# Reading a minibinder interface on a BLUF protein, substitution by substitution

The binder covers a surface made of β-strands, a neighbouring helix with exposed acidic residues, and a stretch near the target's C-terminus. The target is a BLUF protein (sensor of blue light using FAD) from Acetobacteraceae, possibly a single domain of it, and the binder is a helical miniprotein of 65 residues.

Target sequence: MMPHEGGGGGRGGLFALSYVSRAVEPDSGSLHRVAREIAEHAGARNGSVCLTGALCLGDGCFAQVLEGPGPAVLDTFDRILLDPRHRDVRLLEFVPIASRRFAGRSMAFSGELAPGILAGAAVEHRLMERLGRGSVAHQAQVIATAMEAGLRPIA

Starting binder: MREFTDEEREDIIEFLLKLLALRRQGKKVNAEEVLKELEDDFGSKYSPSIIEVFKEIVEILDERR

Structure prediction before any mutation:
Amino acid sequence: MMPHEGGGGGRGGLFALSYVSRAVEPDSGSLHRVAREIAEHAGARNGSVCLTGALCLGDGCFAQVLEGPGPAVLDTFDRILLDPRHRDVRLLEFVPIASRRFAGRSMAFSGELAPGILAGAAVEHRLMERLGRGSVAHQAQVIATAMEAGLRPIA
Amino acid sequence: MREFTDEEREDIIEFLLKLLALRRQGKKVNAEEVLKELEDDFGSKYSPSIIEVFKEIVEILDERR
């Protein structure tokens, strides 16, 4: 028998999670097609669990932002960690938020970001740490802003 | 809600990843036990705001309920 959450306490706060990962090269097709398929599949699932977000690619990497109730975000991230279409997942952010950046979008596909944006976030570089560019909050913000700029307006 | 510093965000990430790793190993996250440890060991190391985020993460991952 599955226990329920106590006392109707389903009012967990909103969280944002973002990560970057290295894409696994597909046997056929392109990373752009794979990323679009991932976003479409995530969009179908996210609507049922109150998640919003965006996904992009660049530099041979994927990046994604998930927004919503903490349990849904973390359950989804667990599944993301097991997805064989990428590896070396690096969590960039998991923080409470007051409002969603990608409201109204179960999982938007932002397309390909400019060169250098995801590469700087995807790799654990001792050089990046020595240069003081290891701020995960800055990397998460740059990526989220670029994702948002790449989206079609909601009509 | 206040902005967290870069260090605070990294602390939150590190805490979350440790708990997720325990869960993947089949170990249960016991909210009462972890919260007691947070109060005893972490109260002076982390701000109250960070402790609250840690507690919320523990509650999210507590599967005993």

All structures and binding outcomes here come from a model, and none is a measurement. Each trial alters the current lead, meaning the best design so far, and is compared with it. Substitutions always refer to the binder.

## Trial 1: p.Leu20Ile

Leu20, in the binder's first helix, rests against target Phe77. The p.Leu20Ile variant is predicted to bind better and becomes the current lead.

Ile20 keeps that contact. Elsewhere, binder Arg64 gains a salt bridge to target Asp75, and binder Asp6 meets target Ala137. Isoleucine branches closer to the backbone than leucine, so it may seat the helices slightly differently.

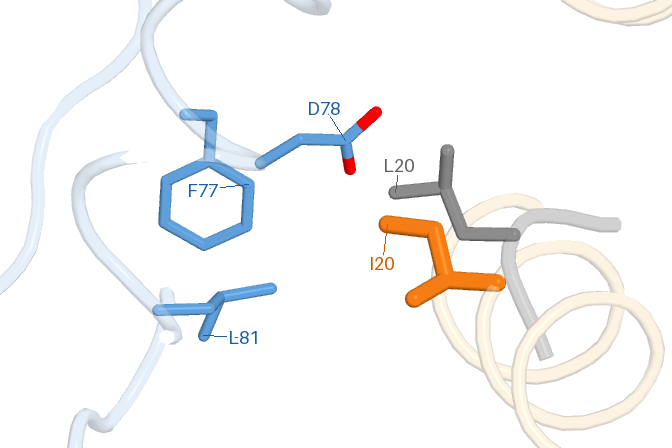
Close-up of p.Leu20Ile with target Phe77, Asp78 and Leu81, showing the old side chain in gray, the new one in orange and the target in blue. Dashes in these pictures mark polar contacts in a single prediction; the text follows the consensus of the predictions, so the two can differ.

## Trial 2: p.Ile60Val + p.Leu61Ile

In the binder's third helix, Ile60 covers target Phe15, Gly70, Pro71 and Leu74, while Leu61 also meets Leu74. The predicted outcome against the current lead is a loss.

The shorter Val60 reaches only Gly70 and Pro71, and Ile61 just grazes Leu74. Poorer coverage of this hydrophobic patch is a plausible cause, though either substitution could be responsible.

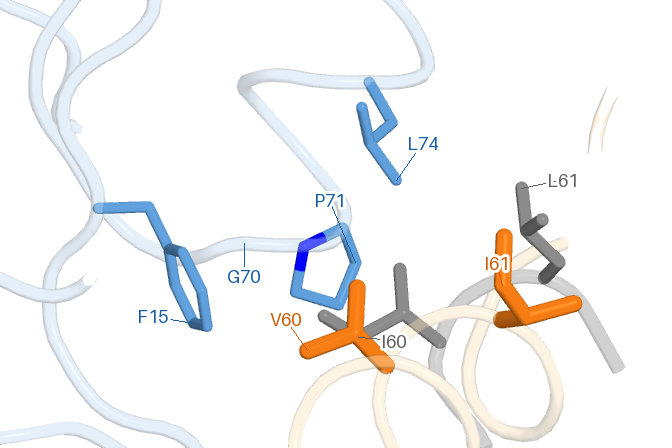
The p.Ile60Val + p.Leu61Ile pair with target Phe15, Gly70, Pro71 and Leu74.

## Trial 3: p.Glu14Asp

Binder Glu14, in the first helix, has no lasting contact with the target. Under p.Glu14Asp, predicted binding is essentially unaffected, so the lead stays.

Asp14 keeps the charge and also stays clear of the target. A salt bridge between binder Arg64 and target Asp78 disappears without evident cost.

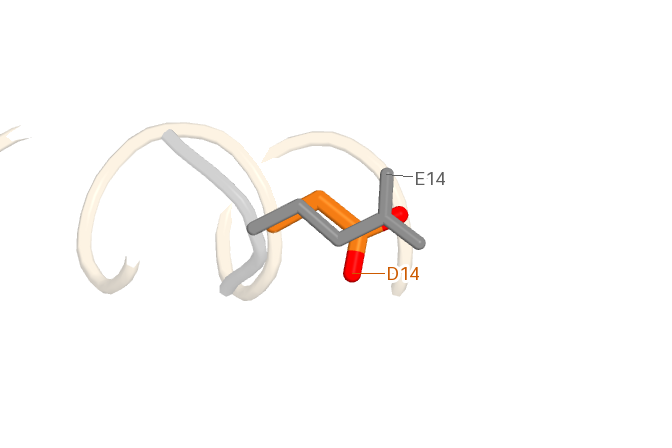
Close-up of p.Glu14Asp, with no target residue near enough to draw.

## Trial 4: p.Met1Phe + p.Arg24Tyr

Binder Met1 lies on target Pro96, and binder Arg24 on target Leu81. This variant is expected to be less able to bind and is dropped.

Phe1 still meets Pro96, but Tyr24 only brushes target Asp78 and Leu81. Losing a flexible, positive side chain near an aspartate may hurt, although the two effects cannot be separated.

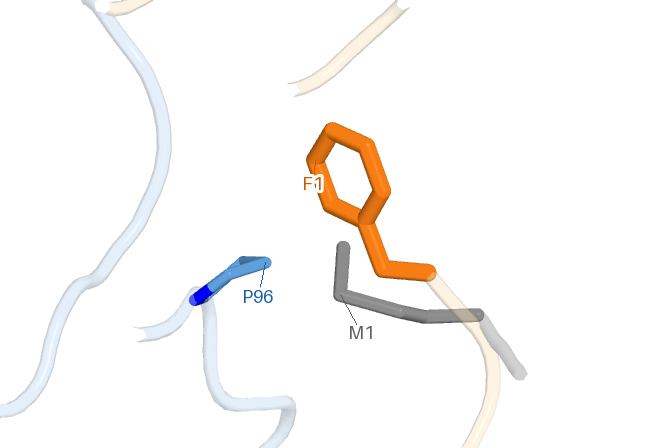
The p.Met1Phe substitution beside target Pro96.

## Trial 5: p.Glu10Asn + p.Leu61Arg + p.Glu63Gln

Binder Glu10 and Glu63 lightly touch target His125 and Pro71, respectively, and binder Leu61 sits against target Leu74. Relative to the current lead, the computed result is a loss.

Arg61 keeps the Leu74 contact and forms a salt bridge with target Asp78, while Asn10 and Gln63 make only glancing contacts. The contacts do not explain the decline, and a new salt bridge clearly does not guarantee a better design.

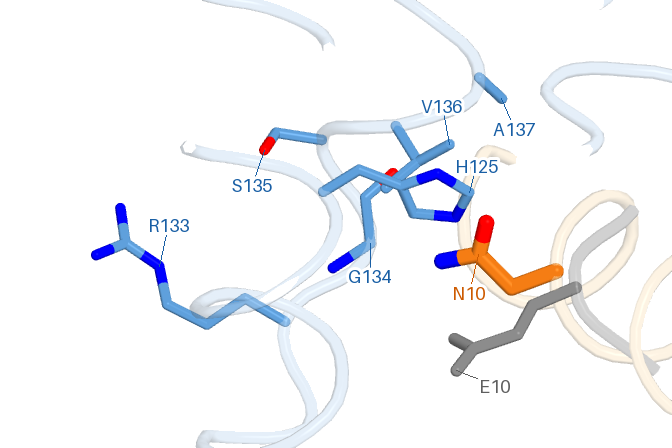
The p.Glu10Asn substitution with target His125 and residues Arg133 to Ala137.

## Trial 6: p.Leu17Ala + p.Glu56Tyr

Binder Leu17 leans on target Leu91. Binder Glu56 hydrogen-bonds to the backbone of target Gly13 and lies against target Phe15. Modelled binding is about the same, and the lead is kept.

Ala17 hardly reaches Leu91, but binder Leu16 now does. Tyr56 trades the hydrogen bond for contact with target Met2, Phe15 and Gly70. Both substitutions may be mild, or their effects may cancel.

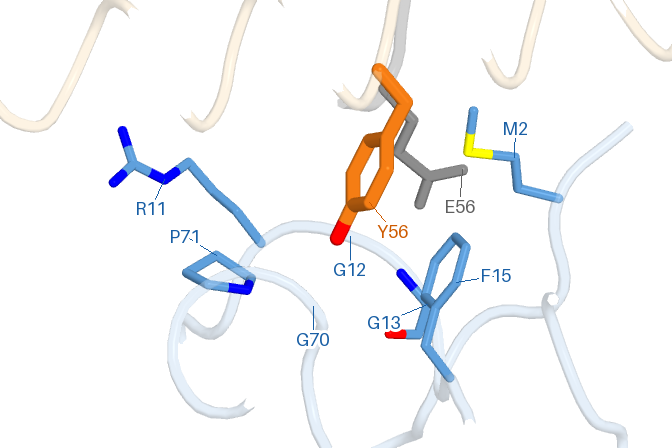
The p.Glu56Tyr substitution with target Met2, Gly13, Phe15 and Gly70.

## Trial 7: p.Glu10Ile + p.Arg24Leu

Binder Glu10 skims target His125, and binder Arg24 rests on target Leu81. The pair is predicted to leave the binder less able to bind, and is not kept.

Ile10 meets target Arg133, while Leu24 nearly loses Leu81. As in trial 4, replacing Arg24 accompanies a decline, which suggests that it is useful but does not isolate its role.

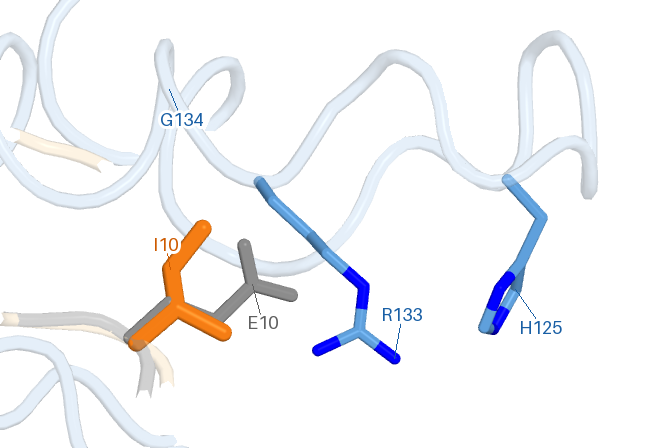
The p.Glu10Ile substitution near target His125, Arg133 and Gly134.

## Trial 8: p.Glu63Thr

Near the end of the third helix, binder Glu63 just reaches target Pro71. Against the current lead, the predicted outcome is a wash, so Glu63 remains.

Thr63 makes no consistent target contact, implying that the original touch contributes little.

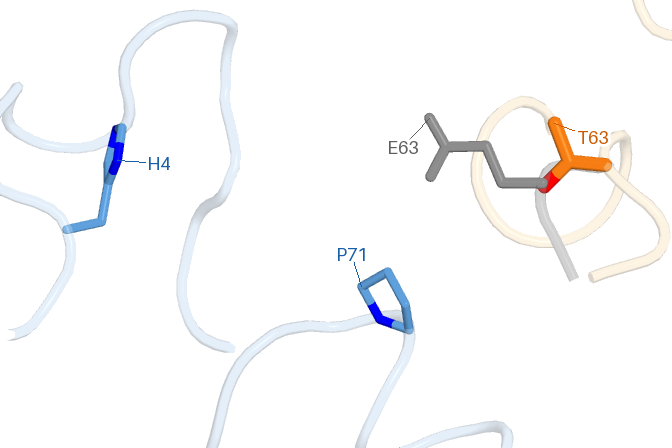
Close-up of p.Glu63Thr with target His4 and Pro71.

## Trial 9: p.Glu10Asn + p.Leu17Tyr + p.Val53Trp

Binder Glu10 grazes target His125, while binder Leu17 and Val53 sit on target Leu91 and Pro96. Under these substitutions, computed binding is far worse, and the lead stands.

The binder shifts on the target. Trp53 still meets Pro96, but Tyr17 leaves Leu91 and only brushes target Phe77 and Leu81, and Asn10 skims target Glu129. Binder Phe4 loses Pro96, and binder Ile12 loses target Phe94. The larger rings may not fit the original arrangement, and new salt bridges from binder Arg23 and Arg24 do not make up the difference.

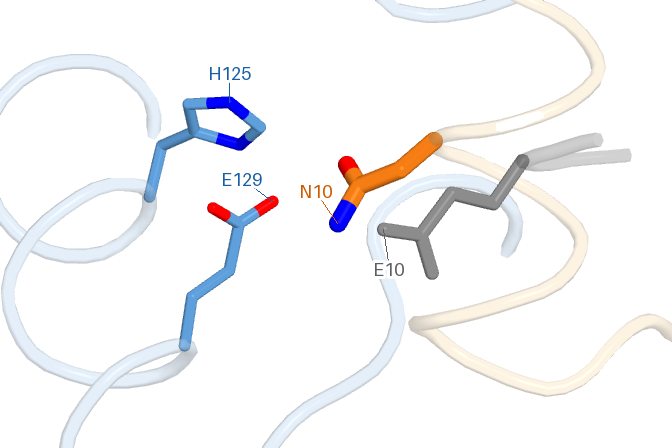
The p.Glu10Asn substitution with target His125 and Glu129.

## Trial 10: p.Phe4Val

Phe4, in the binder's N-terminal loop, lies against target Pro96. The p.Phe4Val variant is predicted to be much less able to bind and is discarded.

Val4 no longer holds on to the target, and binder Met1 and Asp6 lose target Pro96 and Ala137. Aromatic rings stack well on proline, so Phe4 probably anchors this whole end of the binder. With only one substitution, the loss traces directly to this position.

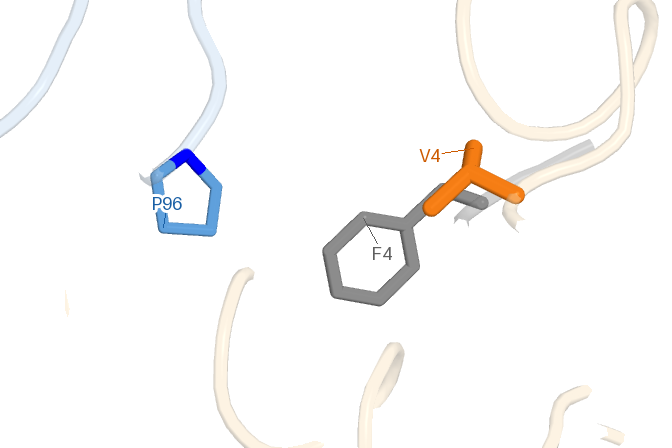
Close-up of p.Phe4Val beside target Pro96.

## Trial 11: p.Ile13Arg + p.Leu35Lys

Binder Ile13 lies along the target strand at Leu91, Leu92 and Glu93. Leu35, in the binder's second helix, is off the interface. The predicted outcome is a gain, and this variant becomes the current lead.

Arg13 keeps Leu91 and Leu92, reaches target Val136 and hydrogen-bonds to the Leu91 backbone. Its long stem and polar tip may suit this strand, despite the like charge of nearby target Arg90 and some lost hydrophobic contacts elsewhere. Lys35 makes no lasting target contact, but could contribute through the binder's fold or charge.

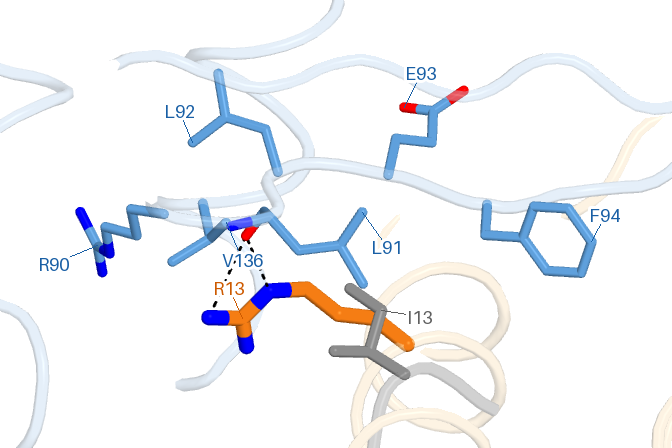
The p.Ile13Arg substitution with target Arg90 to Phe94 and Val136.

## Trial 12: p.Met1Val + p.Glu10Asn + p.Leu61Met

In the current lead, Met1 contacts target Pro96 and Ile97. Binder Glu10 now lies against target Arg133 and hydrogen-bonds to the backbone of target Val136, while binder Leu61 only grazes target Leu74. With these substitutions, modelled binding is better, and all three are carried forward.

Val1 adds target Ala98, Asn10 hydrogen-bonds to the Arg133 backbone, and Met61 remains marginal. Binder Phe4 gains target Val95, while binder Arg13 loses its hydrogen bond. Closer N-terminal packing may help, but no substitution can claim the credit alone. Asn10 also appeared in trials 5 and 9, so any benefit from it may depend on context.

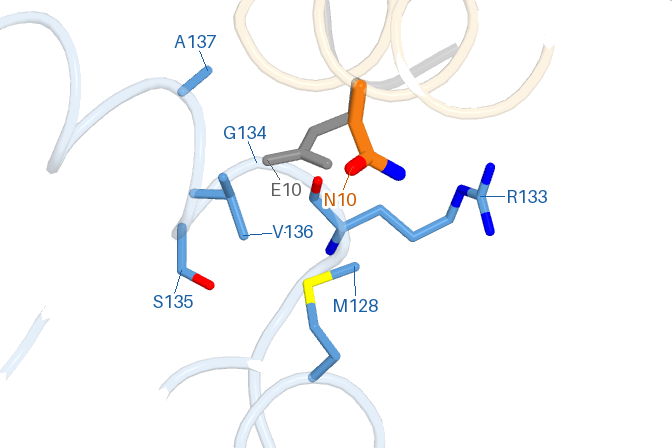
The p.Glu10Asn substitution with target Met128 and residues Arg133 to Ala137.

## Trial 13: p.Arg2Pro

Arg2, in the binder's N-terminal loop, does not engage the target. The p.Arg2Pro variant is expected to bind about as well, leaving the lead unchanged.

Pro2 does not engage it either. The loop apparently tolerates both a stiffer backbone and the loss of a charge.

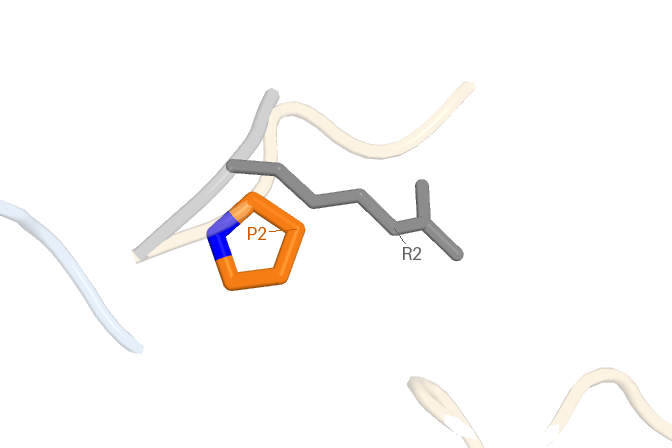
Close-up of p.Arg2Pro, with no target residue in drawing range.

## Trial 14: p.Val1Ser + p.Asn10Lys

Binder Val1 covers target Pro96, Ile97 and Ala98, and binder Asn10 hydrogen-bonds to the backbone of target Arg133. Compared with the current lead, the predicted result is a loss.

Ser1 retains only a light touch on Ala98, Lys10 loses steady contact, and binder Asp11 loses its salt bridge to Arg133. Serine offers little hydrophobic surface, and lysine may be repelled by arginine, so either could contribute.

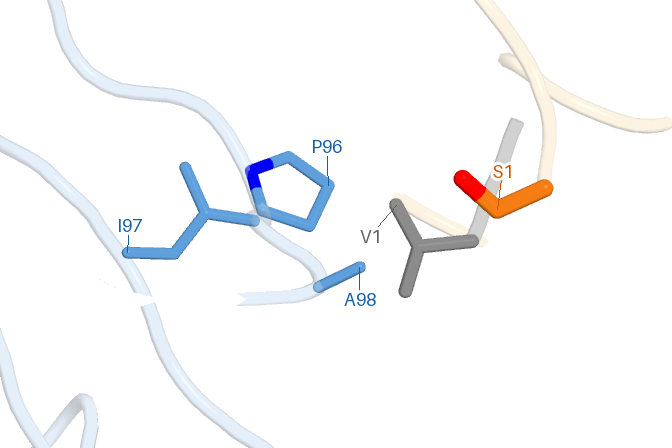
The p.Val1Ser substitution with target Pro96, Ile97 and Ala98.

## Trial 15: p.Glu56Gln

Binder Glu56 contacts target Phe15 and the backbone of target Gly13. Under p.Glu56Gln, computed binding hardly changes, and the lead is retained.

Gln56 lacks the backbone hydrogen bond and only skims target Gly12, Phe15 and Pro96. In keeping with trial 6, neither that bond nor the negative charge appears essential.

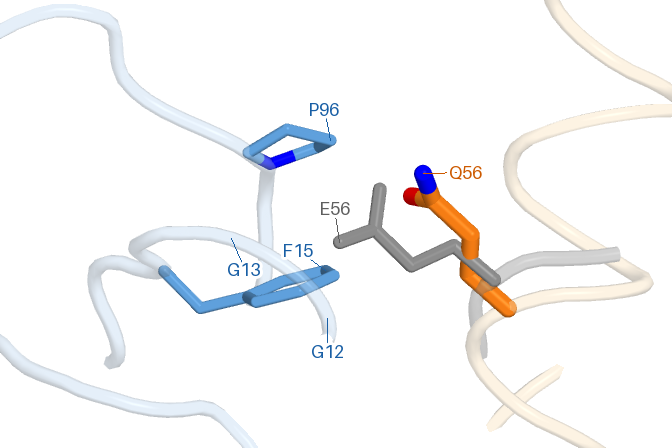
Close-up of p.Glu56Gln with target Gly12, Gly13, Phe15 and Pro96.

## Trial 16: p.Arg2Pro + p.Arg9His + p.Glu56Gln

Binder Arg9, in the first helix, forms a salt bridge with target Glu93 and touches target Ala137. Binder Arg2 is free, and binder Glu56 meets target Gly13 and Phe15. This variant is predicted to be less able to bind and is set aside.

His9 touches Glu93 and Ala137 without a salt bridge, Gln56 keeps Phe15, and Pro2 stays free. The shorter, mostly neutral histidine is the likely cause, since the other substitutions each changed little alone.

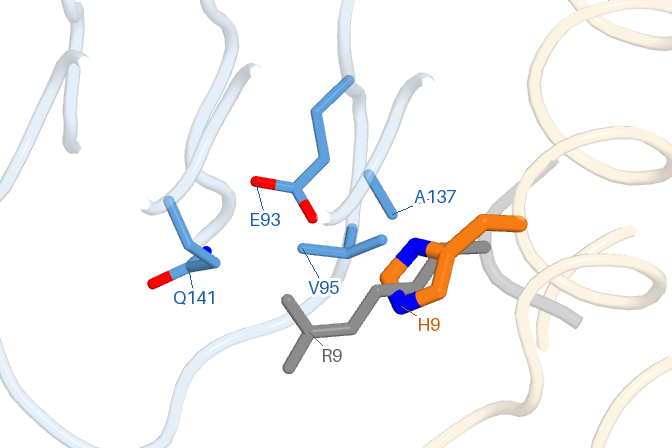
The p.Arg9His substitution with target Glu93, Val95, Ala137 and Gln141.

## Trial 17: p.Arg2Pro + p.Glu56Gln

Again, binder Arg2 has no target partner, while binder Glu56 meets target Gly13 and Phe15. The modelled outcome is a wash, so the current lead remains.

Pro2 stays clear, and Gln56 rests on Phe15. This variant differs from that of trial 16 only in keeping Arg9, which pins that loss on p.Arg9His, probably through the broken salt bridge.

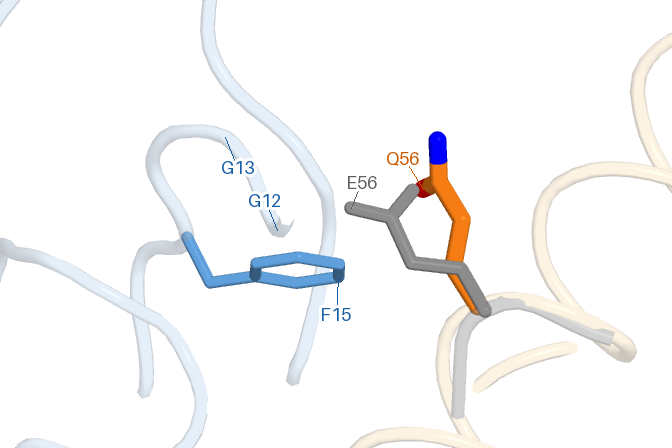
The p.Glu56Gln substitution with target Gly12, Gly13 and Phe15.

## Trial 18: p.Leu16Ile

Leu16, in the binder's first helix, spans target Leu74 and Phe94. Under p.Leu16Ile, predicted binding is about the same, and the substitution is not adopted.

Ile16 keeps Phe94 but loses Leu74, while binder Arg13 regains its hydrogen bond to the backbone of target Leu91. Either hydrophobic shape seems adequate here.

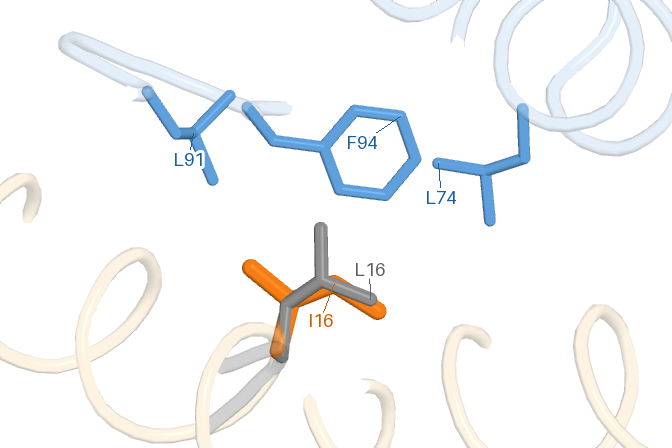
Close-up of p.Leu16Ile with target Leu74, Leu91 and Phe94.

## Trial 19: p.Arg9Glu + p.Glu56Lys

Binder Arg9 pairs with target Glu93 and touches target Ala137, while binder Glu56 contacts target Gly13 and Phe15. Reversing both charges is predicted to leave the binder far less able to bind, so the lead stands.

Glu9 puts a negative charge beside Glu93, Lys56 keeps only Phe15, and binder Val1 loses its hold on target Pro96 to Ala98. Repulsion at position 9 fits the result with histidine, although Lys56 may share the blame.

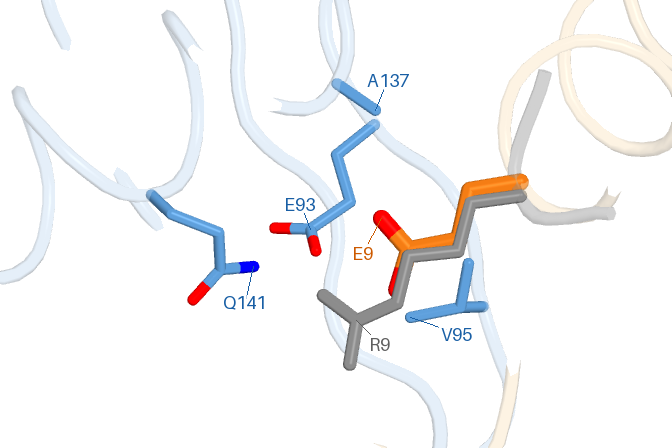
The p.Arg9Glu substitution with target Glu93, Val95, Ala137 and Gln141.

## The best design and what this target wants

The best design comes from trial 12 and carries p.Met1Val + p.Glu10Asn + p.Ile13Arg + p.Leu20Ile + p.Leu35Lys + p.Leu61Met. It is predicted to bind far better than the starting binder, and its interface is modelled with confidence.

Final binder: VREFTDEERNDIREFLLKLIALRRQGKKVNAEEVKKELEDDFGSKYSPSIIEVFKEIVEIMDERR

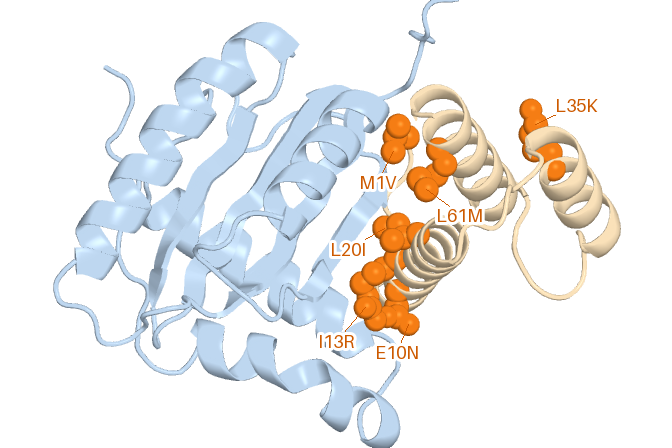
The final complex, with the target in pale blue, the binder in pale orange and the side chains that differ from the start as orange spheres.

The predictions most clearly favor keeping binder Phe4 on target Pro96 and binder Arg9 paired with target Glu93. They also favor isoleucine over leucine at binder position 20. With less certainty, because these changed in groups, they favor a compact hydrophobic residue at binder position 1, asparagine at 10 beside target Arg133, a long arginine at 13 along target Leu91 and Leu92, and a full-sized isoleucine at 60 over target Phe15 and Pro71.

Binder Leu16 and Ile57 cover target Phe94, and binder Asp11, Arg23 and Arg64 complement the charges of target Arg133, Asp78 and Asp75, though their individual worth is not established. Binder positions 2, 14, 16 and 63 accept the changes tried, and 56 accepts glutamine.

The predictions argue against shrinking binder Phe4 or removing or reversing the charge of binder Arg9. More tentatively, they disfavor replacing binder Arg24, trimming the side chain at binder position 60, and placing bulky aromatic rings at binder positions 17 and 53 together.